# Designing a Minibinder for a Lysozyme Inhibitor Domain

The target is a protein from Pseudomonadota containing a C-type lysozyme inhibitor domain. The site spans several strands and neighbouring loops, mixing hydrophobic and charged side chains.

Target sequence: MKYWILGLSLMVMACSHSVDVKDQASYKCGDQIIRVTVLNDNSMIVRANGIDHVLTKVASPAGEKYEDAVSQVSFTKQDGEFYLGMQGRNYPLCLKIK

Starting binder, 88 residues: PSFAEQVEEAIRQLRRAANERDRIAFARAVSAVRHLAAAELRRIAQRNPRLARELRRQLNFLYQPENNRPANIIRRTEEFLEAWRASQ

Predicted complex (target, then binder):
């Protein structure tokens, strides 16, 4: 519901505890550009090719892994590095671009 | 709750999120539709794989950028549920 490009008078109350621009980052993973929005400790949205995927945290032997098995999207953070998986393909190391 | 009831609840969530312009809530409701449909289509495929494939094609809009607008997603989800009902 919150839009950071809205009328000035209505934005004052919107900043108390919700997702905002600083919880988002864009990455380039090889030729794939994605936008990641962190929702909480256990979930995030990955936008790829104009489609939003809700990923949930799953057990990982190293680092943190988030995935949605139905849409076959995963995002892994390990040792400060980020990795994208889509449709069974493992992409090169993701580089933050925002 | 039945499959139809769960999809109808997801449709209500899609409409509410669209009306409130809540992109996060909308994405969560779309994810719910994907998960509900995947489970139901696996069940159908055990007895009628051709029907499952036909219904799965009607869900391709959830993965195509040209159908990413909220109103289109809501309408096509309703159409899918009706196609599912007609097949039961």
């Amino acid at each position: 519901m919150k839009y950071w490009i809205l009328g000035l008078s209505l934005m004052v109350m919107a900043c108390s505890h919700s997702v905002d621009v600083k919880d988002q980052a864009s990455y380039k993973c090889g030729d794939q550009i994605i936008r990641v929005t962190v929702l909480n400790d256990n979930s995030m949205i990955v936008r790829a090719n104009g489609i939003d995927h809700v990923l949930t945290k799953v057990a990982s032997p190293a680092g943190e892994k988030y995935e949605d098995a139905v849409s076959q999207v995963s995002f892994t953070k390990q040792d400060g590095e980020f990795y994208l998986g889509m449709q069974g393909r493992n992409y090169p190391l993701c580089l933050k671009i925002k | 709750p039945s499959f139809a009831e769960q999809v109808e609840e997801a449709i209500r969530q899609l409409r509410r999120a669209a009306n409130e312009r809540d992109r996060i809530a909308f994405a969560r409701a779309v994810s719910a539709v994907r998960h509900l449909a995947a489970a139901e289509l696996r069940r159908i495929a055990q007895r009628n794989p051709r029907l499952a494939r036909e219904l799965r094609r009607q869900l391709n809009f959830l993965y195509q950028p040209e159908n990413n607008r909220p109103a289109n997603i809501i309408r096509r989800t309703e159409e899918f549920l009706e196609a599912w009902r007609a097949s039961q």

The binder engages mainly through its second helix. All structures and binding outcomes here are computed, not measured. Each trial makes one change to the baseline, the best design so far.

## Trial 1

Problem: Binder Arg28, in helix 2, grazes target Leu39, Ser43 and Val54. Does Arg28 to Ala predict tighter or looser binding?

Solution: Much looser, with no reliable placement on the target. Alanine probably leaves too little side chain to cover this largely hydrophobic patch.

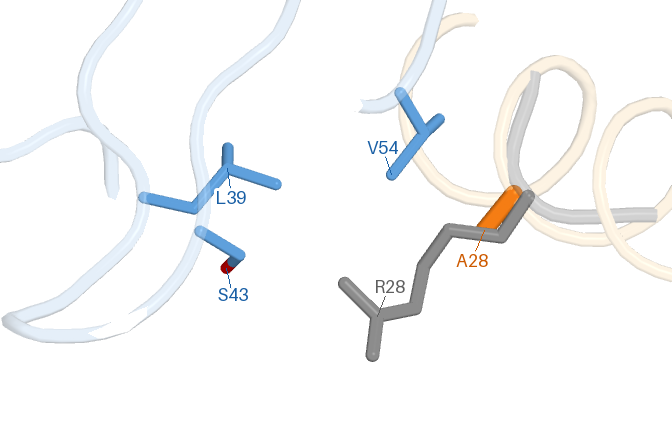
Arg28 to Ala near Leu39, Ser43 and Val54, with the old side chain gray, the new orange and target residues blue. Dashes in these pictures mark polar contacts in a single prediction; the description keeps to bonds found in a majority of the models.

## Trial 2

Problem: Binder Glu20, in helix 1, makes no lasting target contact. Does Glu20 to Asp affect predicted binding at all?

Solution: Not really. The shorter aspartate keeps the charge and likewise stays unengaged.

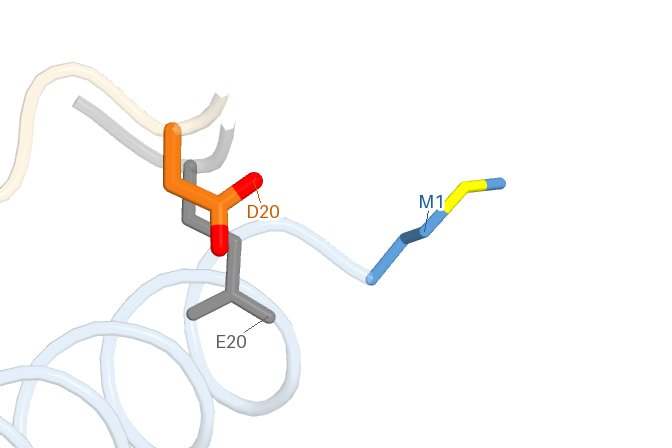
Glu20 to Asp, with target Met1.

## Trial 3

Problem: Binder loop residue Asn48 has no regular partner on the target. Does Asn48 to Asp make a better predicted binder?

Solution: No, they are on par. Aspartate also finds no partner, so its charge probably matters little.

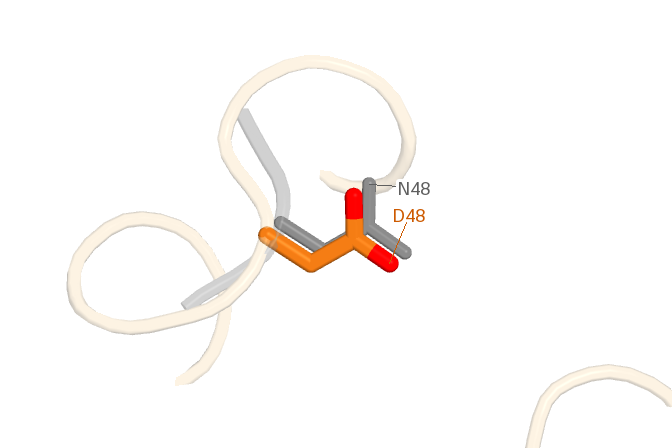
Asn48 to Asp, with no target residue nearby.

## Trial 4

Problem: Binder Arg23, in helix 2, forms a salt bridge with target Asp52, near the like-charged target Arg47. Does Arg23 to Leu help, hurt or leave predicted binding alone?

Solution: It hurts greatly, leaving the binder's position uncertain. Losing the attraction to Asp52 apparently outweighs any relief from repulsion.

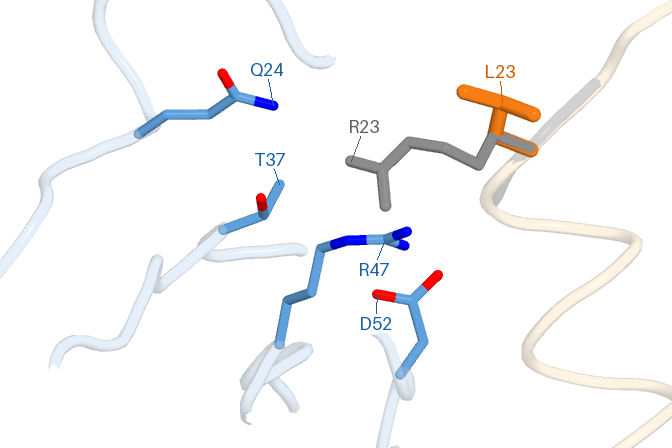
Arg23 to Leu, overlaid on the baseline pose, near target Arg47 and Asp52.

## Trial 5

Problem: Binder Ile24, in helix 2, rests against target Leu39 and Ile45. Does Ile24 to His hurt predicted binding?

Solution: Yes, severely, and no dependable complex emerges. A polar ring likely suits these hydrophobic neighbours poorly.

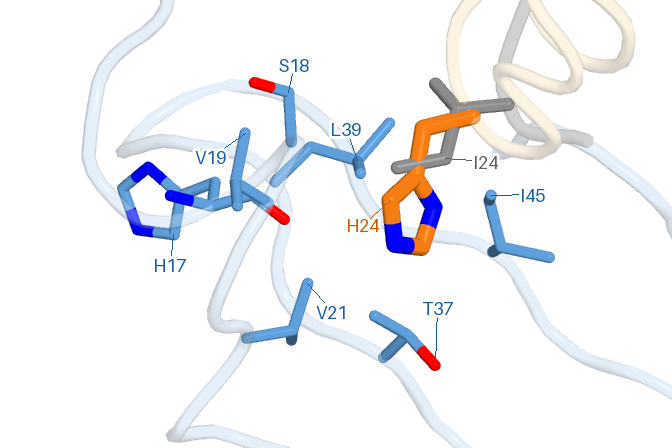
Ile24 to His, with target Val19, Val21, Leu39 and Ile45.

## Trial 6

Problem: Binder Ile24 again starts against target Leu39 and Ile45. Which way does Ile24 to Tyr push predicted binding?

Solution: Sharply downward. Tyrosine keeps both contacts, reaches target Val21 and Thr37, and hydrogen-bonds to target Gln24. These gains do not explain the decline, but the two substitutions together suggest a preference for a compact aliphatic side chain.

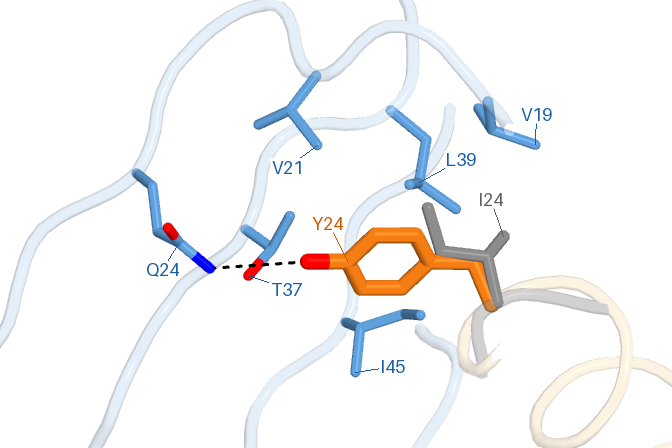
Ile24 to Tyr, with target Val21, Gln24, Thr37, Leu39 and Ile45.

## Trial 7

Problem: Binder Ala27, in helix 2, brushes target Ile45, Asp52 and Val54. Does Ala27 to Pro predict tighter or looser binding?

Solution: Far looser, without a trustworthy docking position. Proline cannot donate a backbone hydrogen bond and probably distorts the binding helix.

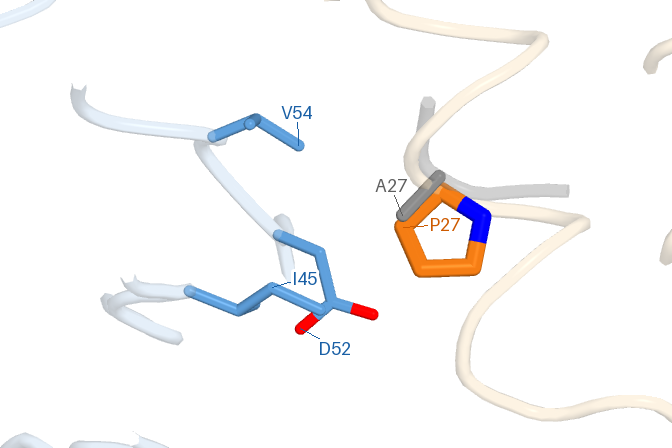
Ala27 to Pro, with target Ile45, Asp52 and Val54.

## Trial 8

Problem: Binder Arg23 pairs with target Asp52, close to target Arg47. Does Arg23 to Asn do anything to predicted binding?

Solution: Yes, it weakens it greatly, and the placement becomes unreliable. Like leucine, asparagine is shorter and uncharged, suggesting that polarity cannot replace arginine's reach and charge.

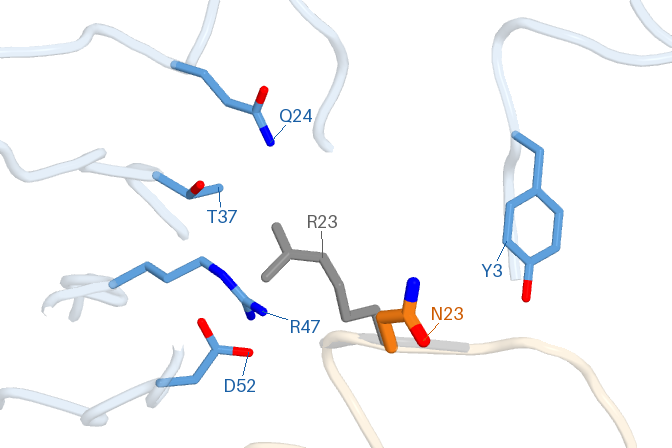
Arg23 to Asn, overlaid on the baseline pose, near target Arg47 and Asp52.

## Trial 9

Problem: Binder Arg34, in helix 2, hydrogen-bonds to the backbone of target Asp52. Does Arg34 to His make a better predicted binder?

Solution: No, a far poorer one, with no convincing binding arrangement. Histidine is probably too short to reach that backbone.

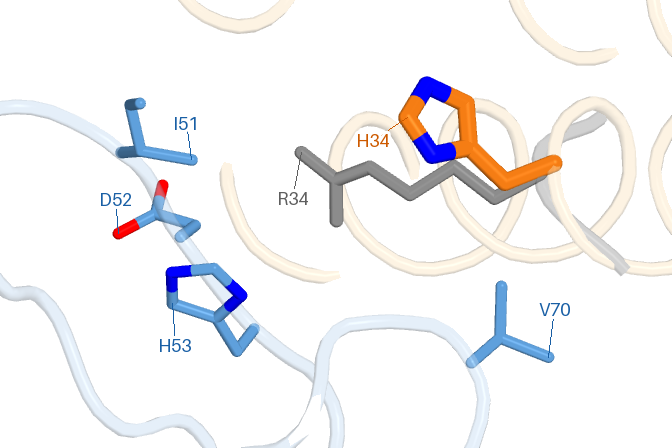
Arg34 to His, overlaid on the baseline pose, near target Asp52 and His53.

## Trial 10

Problem: Binder Arg28 only skims target Leu39, Ser43 and Val54. How does Arg28 to Phe rate for predicted binding: helpful, harmful or neutral?

Solution: Helpful, and it joins the baseline. The binder shifts, and phenylalanine packs against Leu39 and Val54. Given alanine's result, this patch seems to reward bulk, especially hydrophobic bulk.

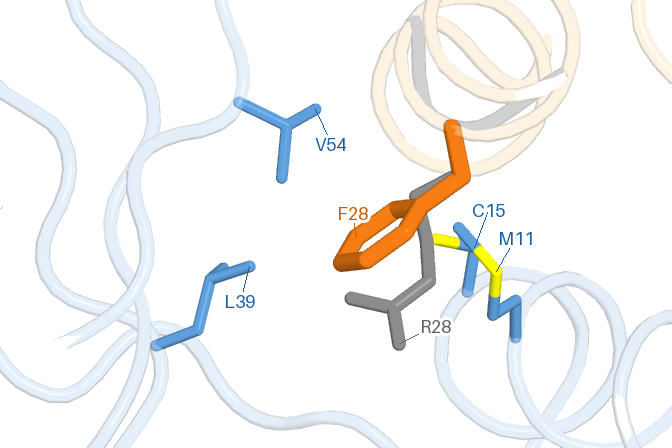
Arg28 to Phe, with the old binder overlaid on the new pose, near target Leu39 and Val54.

## Trial 11

Problem: Binder Ala38, in helix 2, sits against target Val70. Does Ala38 to Gly hurt predicted binding?

Solution: Yes, badly. The contact disappears and the binder moves. Removing the methyl group likely costs both hydrophobic packing and helix stability.

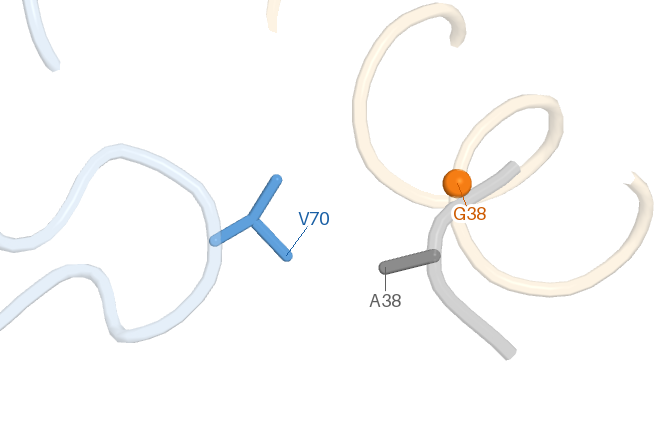
Ala38 to Gly, with target Val70.

## Trial 12

Problem: Binder Gln58, in helix 3, has no consistent target contact. In which direction does Gln58 to Arg push predicted binding?

Solution: Upward, so the baseline now carries Phe28 and Arg58. The binder repositions, but arginine makes no lasting contact either, leaving the gain unexplained.

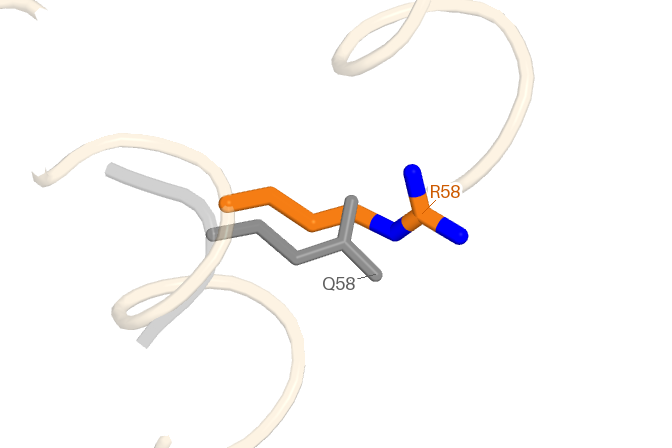
Gln58 to Arg, with no target residue nearby.

## Trial 13

Problem: Binder Ser31, in helix 2, lies against target Val54. Does Ser31 to Glu predict tighter or looser binding?

Solution: Much looser, with no credible placement. Glutamate probably crowds the spot and brings negative charge toward target Asp52 and Asp68.

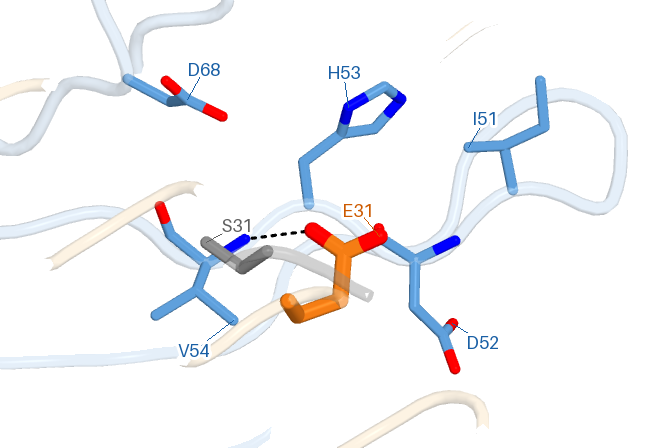
Ser31 to Glu, with target Asp52, Val54 and Asp68.

## Trial 14

Problem: Binder Ala29, in helix 2, does not regularly touch the target. Does Ala29 to Ser alter predicted binding?

Solution: Not really. Serine is also unengaged, so its hydroxyl presumably has little to disturb.

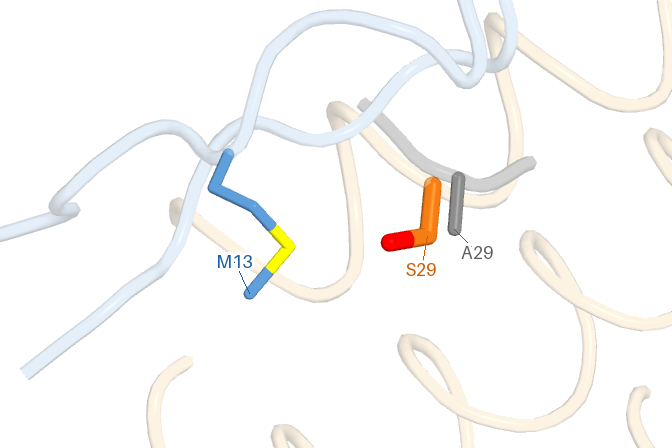
Ala29 to Ser, with target Met13.

## Trial 15

Problem: Binder loop residue Asn67 lacks a stable target contact. Does Asn67 to Asp make a better predicted binder?

Solution: Yes, and Asp67 joins Phe28 and Arg58 in the baseline. Aspartate has no target partner, but the binder shifts and its Arg34 now packs against target His53. The benefit may therefore be indirect.

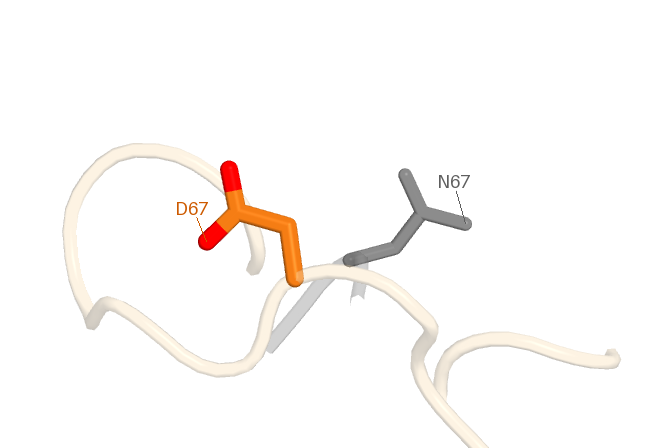
Asn67 to Asp, with no target residue nearby.

## Trial 16

Problem: Binder Ala32, in helix 2, makes no persistent target contact. Is Ala32 to Met predicted to help, hurt or be neutral?

Solution: Neutral. Methionine gains no lasting contact, so hydrophobic bulk seems useful only where it meets the target.

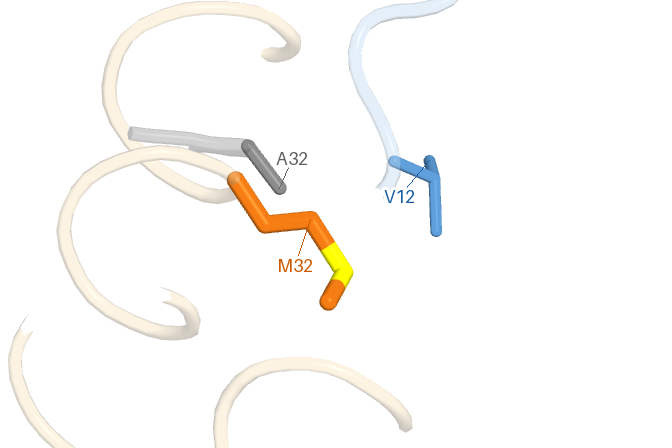
Ala32 to Met, with target Val12.

## Trial 17

Problem: Binder Arg34 hydrogen-bonds to target Asp52's backbone and leans on target His53. Does Arg34 to Gln hurt predicted binding?

Solution: Yes. The binder shifts, the hydrogen bond is lost, and glutamine merely brushes target His53, Asp68, Val70 and Ser71. Like histidine, it probably lacks the necessary reach.

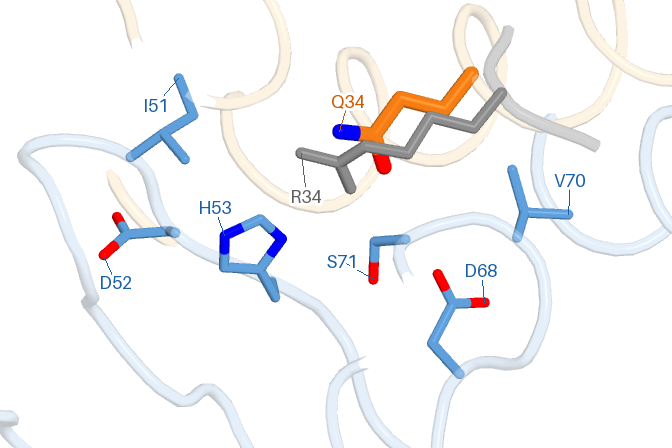
Arg34 to Gln, with target Asp52, His53, Asp68, Val70 and Ser71.

## What this target wants

The best design combines Arg28 to Phe, Gln58 to Arg and Asn67 to Asp. It is predicted to bind far better than the starting design, with a confidently modelled interface.

Final sequence: PSFAEQVEEAIRQLRRAANERDRIAFAFAVSAVRHLAAAELRRIAQRNPRLARELRRRLNFLYQPEDNRPANIIRRTEEFLEAWRASQ

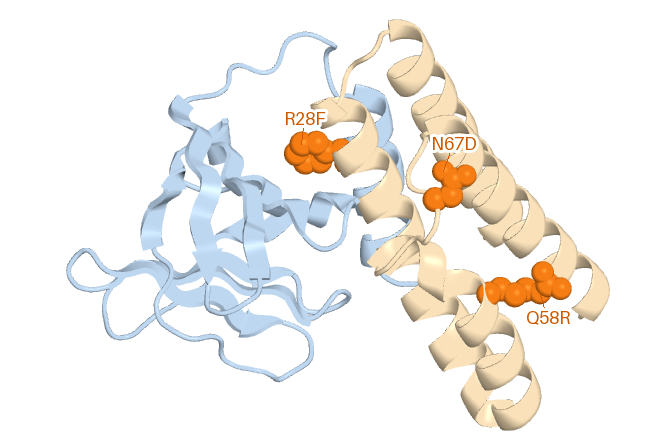
The final complex, target pale blue and binder pale orange, with changed side chains as orange spheres.

The predictions favor a hydrophobic face on binder helix 2: aliphatic Ile24 against target Val19, Leu39 and Ile45, and bulky Phe28 against target Leu39 and Val54. Small binder residues complete it, with Ala27 on Ile45 and Asp52, Ser31 on Val54, and Ala38 on Val70.

They also favor long, positive side chains at binder positions 23 and 34. Arg34 reaches target Asp52's backbone and His53. Arg23 outperforms both replacements, although its salt bridge is absent from the final model. Binder Arg58 and Asp67 help without lasting target contact.

Other binder contacts persist untested: His35 with target Asp68 and Val70, Tyr63 with Ser71, Pro65 with Ile51, and Asn68 with Gly50.

In the binder, the predictions argue against shorter neutral residues at 23 or 34, polar rings at 24, proline at 27, alanine at 28, glutamate at 31 and glycine at 38.